# A tryptophan, a loop and a minibinder

A tryptophan on a helix was the landmark of this binding site on an SRPBCC family protein from Mycobacteroides. Around it lay small nonpolar side chains and several positive charges, with a loop along another side of the site. The starting binder was a helical minibinder of 94 residues. Every verdict on binding here came from scoring the interface of a predicted structure, so neither structures nor outcomes were measured.

Target sequence: MARIVWEFRQPREKVWMAIMNAELWPVGFVDFSPTAGAKFRSKLIPTAGTNYTGTLLCEVLEAVDFQSLSVRIYAQRRGAPPTLWEIRSELTDKDTGGTSAVMNVYGTNADEPEERILLNILGAVTRWIYGRAEKDLGSADSESAAQ

Starting binder: MEYLRDILSMLSREEKKIFFEMLSVMYSKGSVDYDEYLREKLPPEVRDKIYGIIYLAFLVYKKKNPEVAGLSDEEILRKIFKEMLEIAEEELKQ

Predicted structure:
């Protein structure tokens, strides 16, 4: 299991809308919707040093607006079984009035070098999404305060 | 280029030093074959993280620079590595 935590100063609804803004995502998905049962996909370039073909097939398992999203990912490999992960993203209110964002990845195998590489790619992408959201939300707050 | 600084900020100070040394070696050899370097030179934890950083940089660069769509992956990586090396040189001035 792998886990990423990001702390935001903004309330949960604003954080959710910023994170779910697909324009911020470095990966382009076809047919993404934060709705249970939605099937979406992407075709990335092959990952250097691995047998991943770049094909990602995904399904939303559970979605609760402004609170949680669970996604199943099938990452195709050439000549090997696919990597099958469940990604669970959750937002919770902090006592301080901000939001805690947590992403967990289930079904990982740390003994497989290729899965470690894919996991680090997912981690980098996720931190990018959270970081851009934090900057964008911070800028919006400053503009509102300016008049 | 500002997004490349943001991507690099995901690395610790020591990880950046290691990555910038790799870029310097790649530049001196005229190569973008980072896979061989990473497997032979680095411990797995740092190696796997750098794979992630390079892949993220590649995805973001292509999205920010749609004009490179006709270029090969190698040509795109050369541009990315060059810009990251320029960032490294700026940091050394401090």

In the starting model, Y3, D6, I7 and M10 of binder helix 1 gathered around that tryptophan, target W128. Binder helix 4 ran across the site, reaching target P26, I117 and I121 as well as the target loop spanning L44 to G49. Binder helix 3 met the same loop at target A48.

Each variant was made from, and compared with, the best design up to that point, called the working design. All substitutions were in the binder.

## The early turns of helix 4

K49S shortened a binder lysine that only grazed target N120. Predicted binding was much weaker. The serine grazed the same residue, while binder M10 gained contact with target A124 and binder D48 with target N120. These contacts did not explain the loss, and the starting design stayed in place.

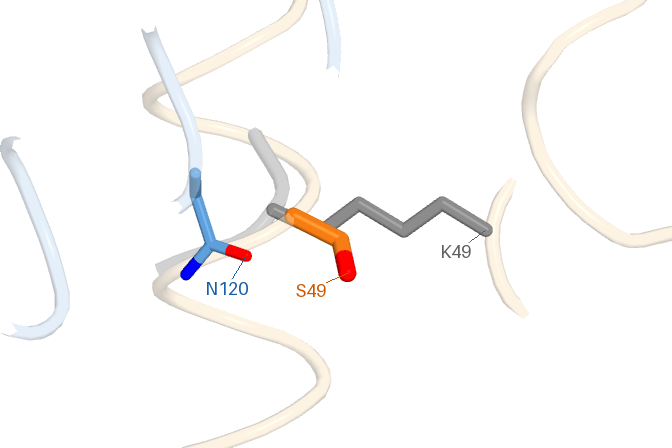
K49S beside target N120, with the old side chain in gray, the new one in orange and the target in blue. Here and below, any dashes link polar atoms that lie close in one sampled model; a bond that most other predictions lack is treated as absent in the text.

S12N+Y51H changed a binder loop serine that had no steady target contact and a tyrosine that rested against target I117. The predicted effect was positive, and this variant became the working design. Binder H51 still met target I117, but also touched target A48 and hydrogen-bonded to its backbone. Binder D35 came against target A48 too. A smaller ring with polar nitrogens may have suited the loop's exposed backbone, although neither substitution was tested alone.

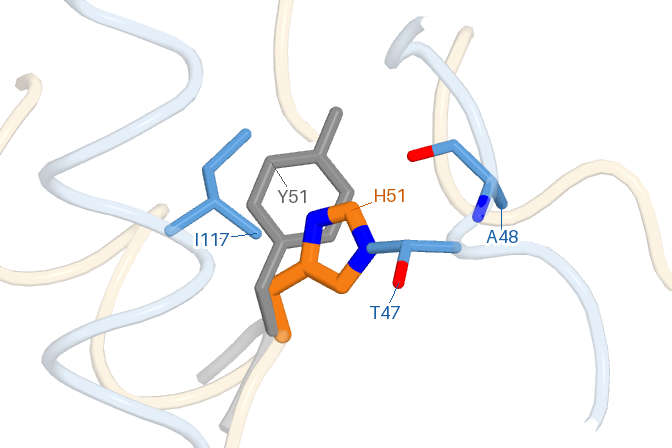
Y51H with target T47, A48 and I117.

## The target loop and the middle of helix 4

Y34I replaced the helix 3 tyrosine that lay against target A48. It was predicted to destabilize the complex considerably and was dropped. The isoleucine found no steady partner, binder H51 stopped nestling against target A48, and binder Y55 lost its hydrogen bond to the backbone of target I45. The shorter side chain probably could not reach the loop, loosening neighboring contacts as well.

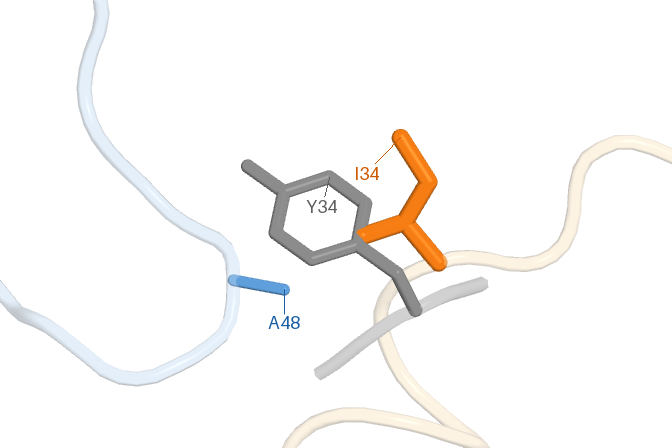
Y34I with target A48.

Y55L+D73M altered two binder residues beside that loop. Binder Y55 had touched target L44, I45, T47 and I121 while making its backbone hydrogen bond, and binder D73 had touched target I45. The variant was far inferior by the score and was not kept. The leucine retained only target I121, the methionine met target P46 and A48, and binder Y34, D35 and H51 no longer rested on target A48. Leucine lacks tyrosine's reach and hydroxyl, a plausible cause, but D73M may have contributed.

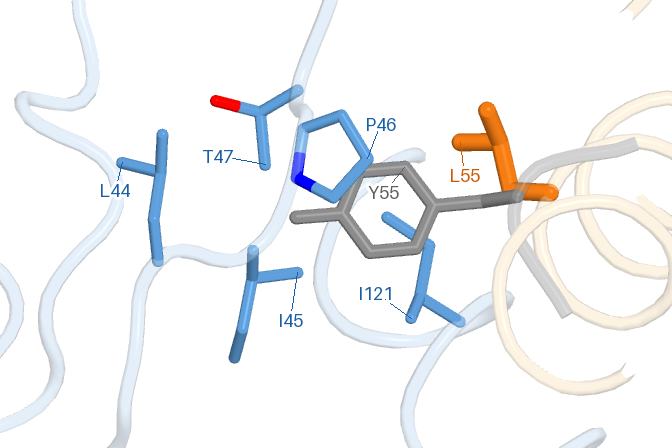
Y55L with target L44, I45, P46, T47 and I121.

L56I rearranged a binder side chain seated among target P26, A124, V125 and W128. Predicted binding became much weaker, so leucine stayed. The variant could not be placed reliably on the target, leaving no new contacts to interpret. Isoleucine has the same atoms as leucine but branches closer to the backbone, which may have fitted this enclosed helical position poorly.

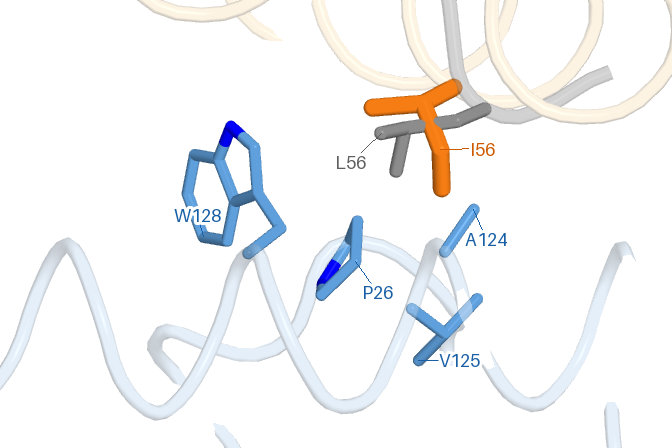
L56I among target P26, A124, V125 and W128.

L59F put an aromatic ring where a binder leucine had touched target P26. The predicted effect was strongly negative, and the change was discarded. The phenylalanine reached target P26, V27, I45 and P46, yet binder Y34 and D35 lost target A48, and binder M10 lost target W128. The extra bulk may have shifted how the proteins sat together, gaining local contacts at the expense of others.

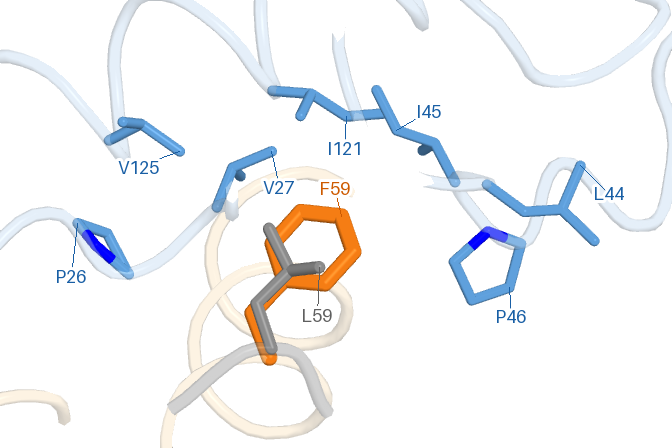
L59F with nearby target residues, including P26, V27, I45 and P46.

D35S trimmed the helix 3 aspartate that sat against target A48 and G49. By the score, it was far inferior to the working design, which stood. The serine had no steady target contact, and binder H51 no longer leaned on target A48. Serine was probably too short to support this end of the loop.

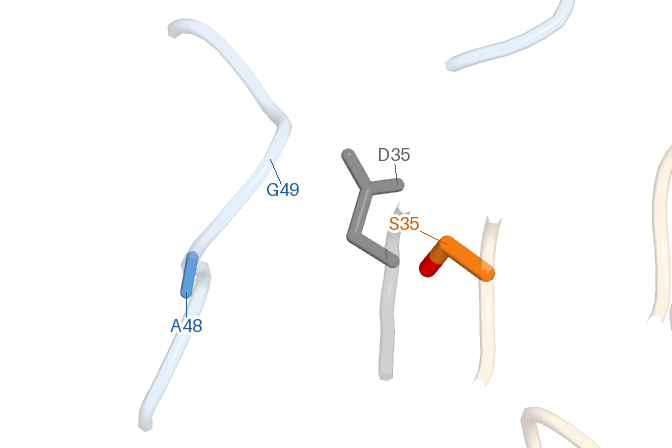
D35S with target A48 and G49.

F58I exchanged a binder ring lying on target I45 for a branched aliphatic chain. It was predicted to destabilize the complex greatly and was set aside. The isoleucine touched target P46 instead, while binder Y55 gained a hydrogen bond to the backbone of target A48. Binder Y34 and D35 lost target A48, and binder Y3 lost target W128. The flat ring may have helped hold the loop where helix 3 could meet it.

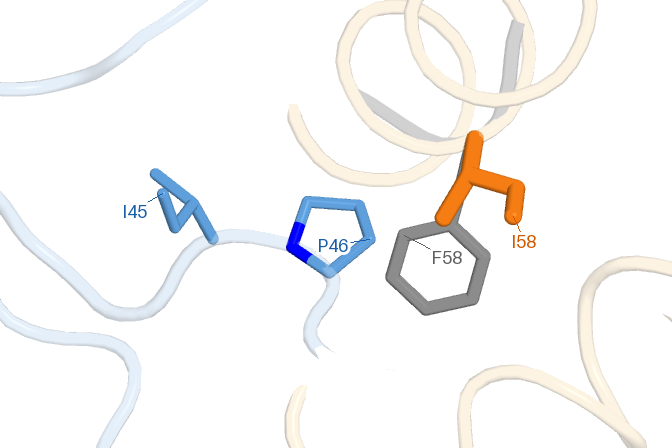
F58I with target I45 and P46.

Y3F+Y55L removed the hydroxyl from a binder tyrosine resting on target W128 and again replaced the tyrosine spanning the target loop and target I121. Predicted binding was much weaker, and neither change was retained. Binder F3 only brushed target W128, and binder L55 held only target I121. As with the earlier Y55L variant, binder Y34, D35 and H51 stopped resting on target A48. The repetition suggested a problem with leucine at position 55, without isolating it.

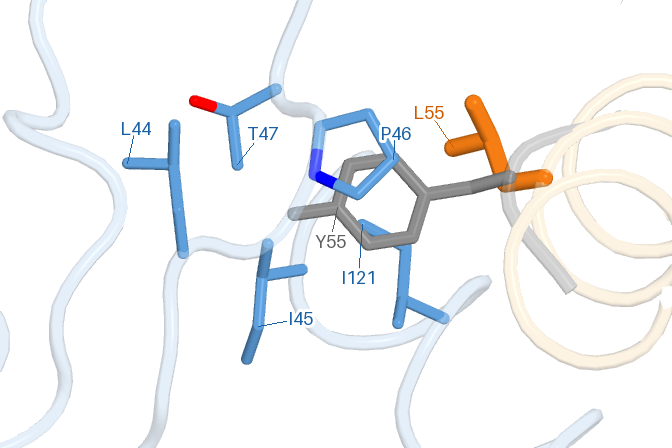
Y55L with target I121 and the target loop from L44 to T47.

## The polar rim and the loop beside it

R47W+K49Q removed two positive charges from the binder: R47 had been close to the similarly charged target R116, and K49 had skimmed target N120. The predicted effect was negative, so the pair was dropped. The tryptophan settled against target I117, and the glutamine made glancing contact with target N120 and R127. Any relief from repulsion was apparently outweighed, though the contacts did not show by what.

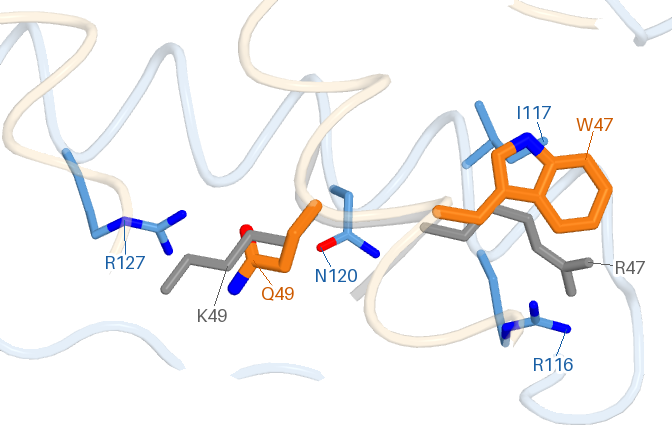
R47W+K49Q with target R116, I117, N120 and R127.

Y55F+L59M deleted the binder hydroxyl that bonded to the backbone of target I45 and replaced the leucine on target P26. This variant proved far inferior by the score and went no further. Binder F55 touched target P46 and I121, and binder M59 touched target V27 and P46. Binder Y34, D35 and H51 again lost their seat against target A48. Either the missing hydrogen bond or the longer side chain at position 59 could have changed the fit of the loop.

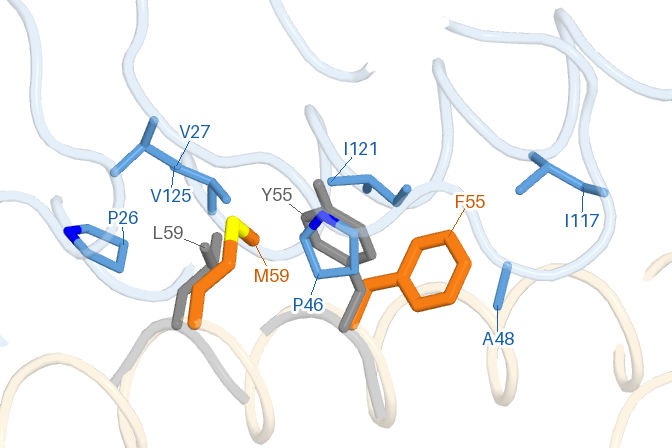
Y55F+L59M with nearby target residues, including P26, V27, P46 and I121.

R47E+K49R reversed the binder charge near target R116 and swapped the lysine by target N120 for arginine. The pair was predicted to destabilize the complex severely, leaving the working design unchanged. The glutamate formed no salt bridge or other steady contact, while the arginine approached the positive target R127. Binder Y34, D35 and H51 also ceased to lie against target A48. The substitutions may simply have moved a repulsion elsewhere, but their effects could not be separated.

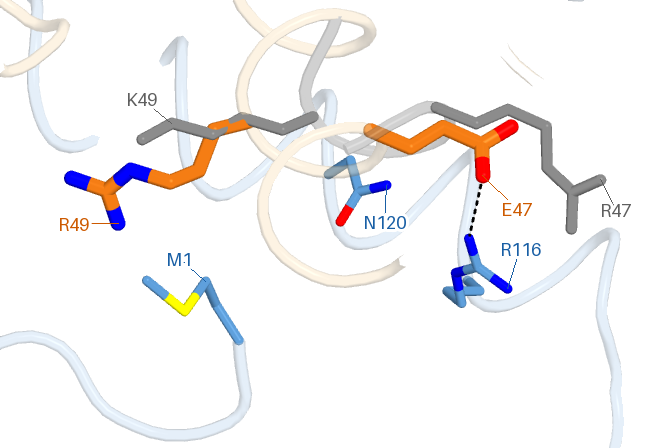
R47E+K49R with nearby target residues, including R116 and N120.

D35E lengthened the binder aspartate on target A48 and G49 by one carbon. Predicted binding was weaker, and aspartate was kept. The glutamate touched the same residues, so the contacts offered no clear explanation. The penalty was smaller than for serine, perhaps because glutamate still reached the loop, albeit with a more flexible chain.

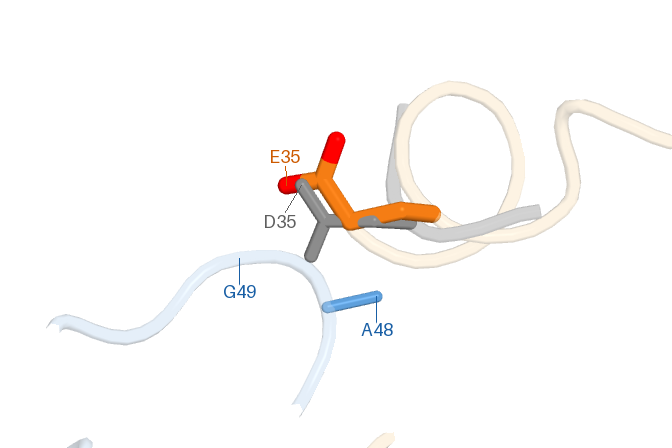
D35E with target A48 and G49.

## Helix 1 and the target tryptophan

M10Q placed an amide where a binder methionine had lain against target R127 and W128. The variant was superior by the score and became the working design, carrying S12N+Y51H with it. The glutamine gave up target W128, touched target A124 and R127, and hydrogen-bonded to the backbone of target A124. That bond was the likely benefit, since glutamine has roughly methionine's reach and can also donate to a backbone carbonyl. Binder H51 no longer rested on target A48, suggesting that this particular contact was dispensable.

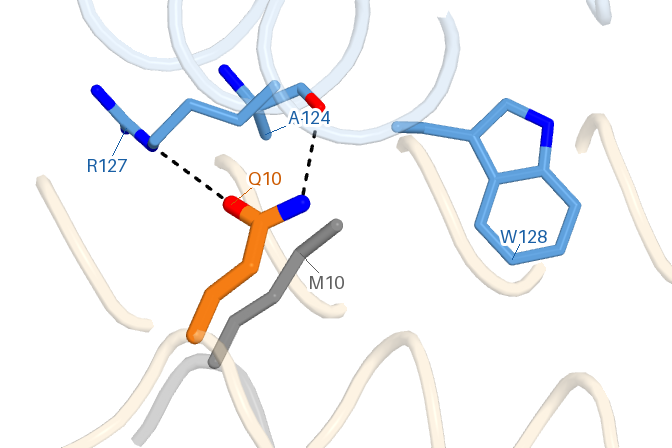
M10Q with target A124, R127 and W128.

D6E extended a binder aspartate that touched target W128 and formed salt bridges with target R132 and K135. The predicted effect was sharply negative, and the substitution was rejected. The glutamate kept those interactions and also lay against target R132, but across the interface binder Y34 and D35 lost the target loop. Nothing local explained the loss, though accommodating the longer chain may have displaced the binder.

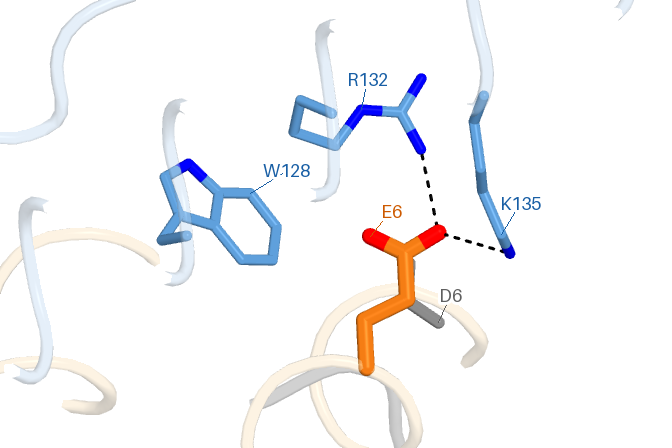
D6E with target W128, R132 and K135.

## Where helices 3 and 4 meet the loop

Y55Q replaced the binder tyrosine that touched target I45, T47 and I121 and bonded to the loop backbone. Predicted binding was weaker, so tyrosine remained. The glutamine kept only target I121, binder F58 lost target I45, and binder D35 lost target A48 and G49. Made on its own, this substitution suggested that a polar group was not enough: the position seemed to need a ring carrying a hydroxyl out to the backbone.

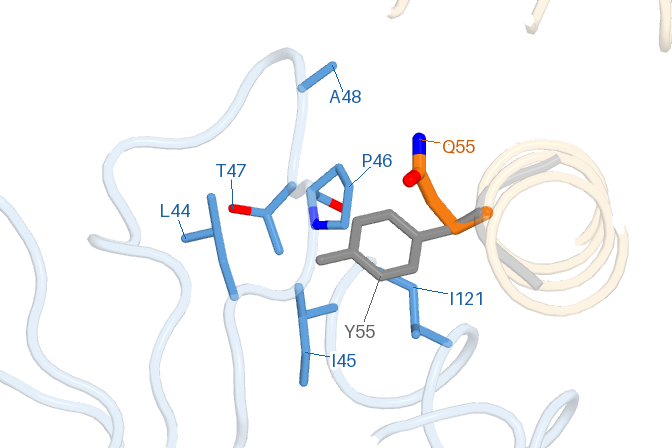
Y55Q with target I121 and the target loop from L44 to A48.

D35P put proline in place of the binder aspartate against target A48 and G49. It was far inferior by the score and was not adopted. Modelling gave no dependable arrangement of the complex. Proline lacks a backbone amide hydrogen and restricts the chain's shape, so it may have disturbed helix 3 as well as removing the acidic side chain.

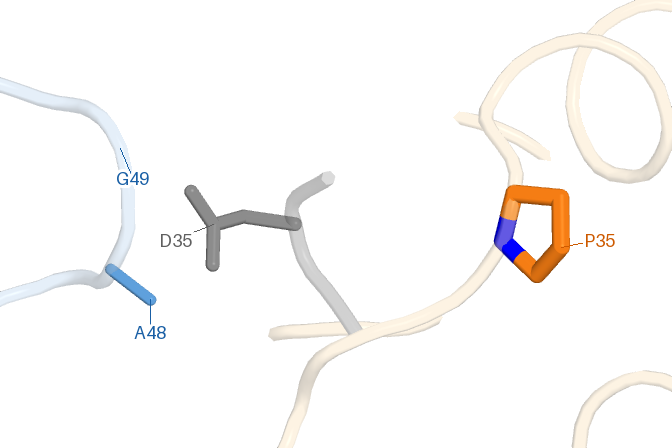
D35P, overlaid on the working design's pose, with target A48 and G49.

## What this surface asked of a binder

The best design overall was M10Q+S12N+Y51H. Its predicted binding was stronger than that of the starting design, and its interface was modelled with confidence.

Final binder: MEYLRDILSQLNREEKKIFFEMLSVMYSKGSVDYDEYLREKLPPEVRDKIHGIIYLAFLVYKKKNPEVAGLSDEEILRKIFKEMLEIAEEELKQ

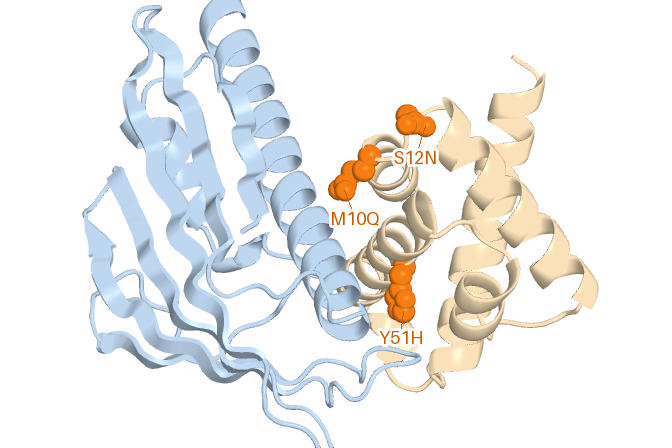
The whole final complex, with the target in pale blue, the binder in pale orange and side chains that differ from the start as orange spheres.

The predictions favored a closely fitted nonpolar center on helix 4, with binder L56 among target P26, A124, V125 and W128, and binder L59 on target P26. Around target W128, they favored keeping the short acid at binder position 6, paired with target R132 and K135, and placing glutamine at position 10 to reach the backbone of target A124. Binder Y3, I7 and V60 also lined the tryptophan, binder D48 paired with target R116, and binder K63 bonded to the backbone of target E23 and W25, but none of these was tested alone.

At the target loop, the predictions favored support from two binder helices: Y55 and the F58 ring against target I45, and Y34 and the short acid D35 against target A48. Histidine at binder position 51, beside target I117, belonged to a favorable pair of substitutions. Lysine at binder position 49 appeared worth keeping, for reasons its contacts left unclear.

The changes to avoid, by these predictions, were branching near the backbone at binder position 56, extra bulk at 59, a longer acid at 6 or 35, serine or proline at 35, and replacement of the aromatic residues at 34, 55 or 58. Many unfavorable variants gained contacts somewhere while losing those between helix 3 and the target loop. The predictions favored a binder that held that loop and the target tryptophan at the same time.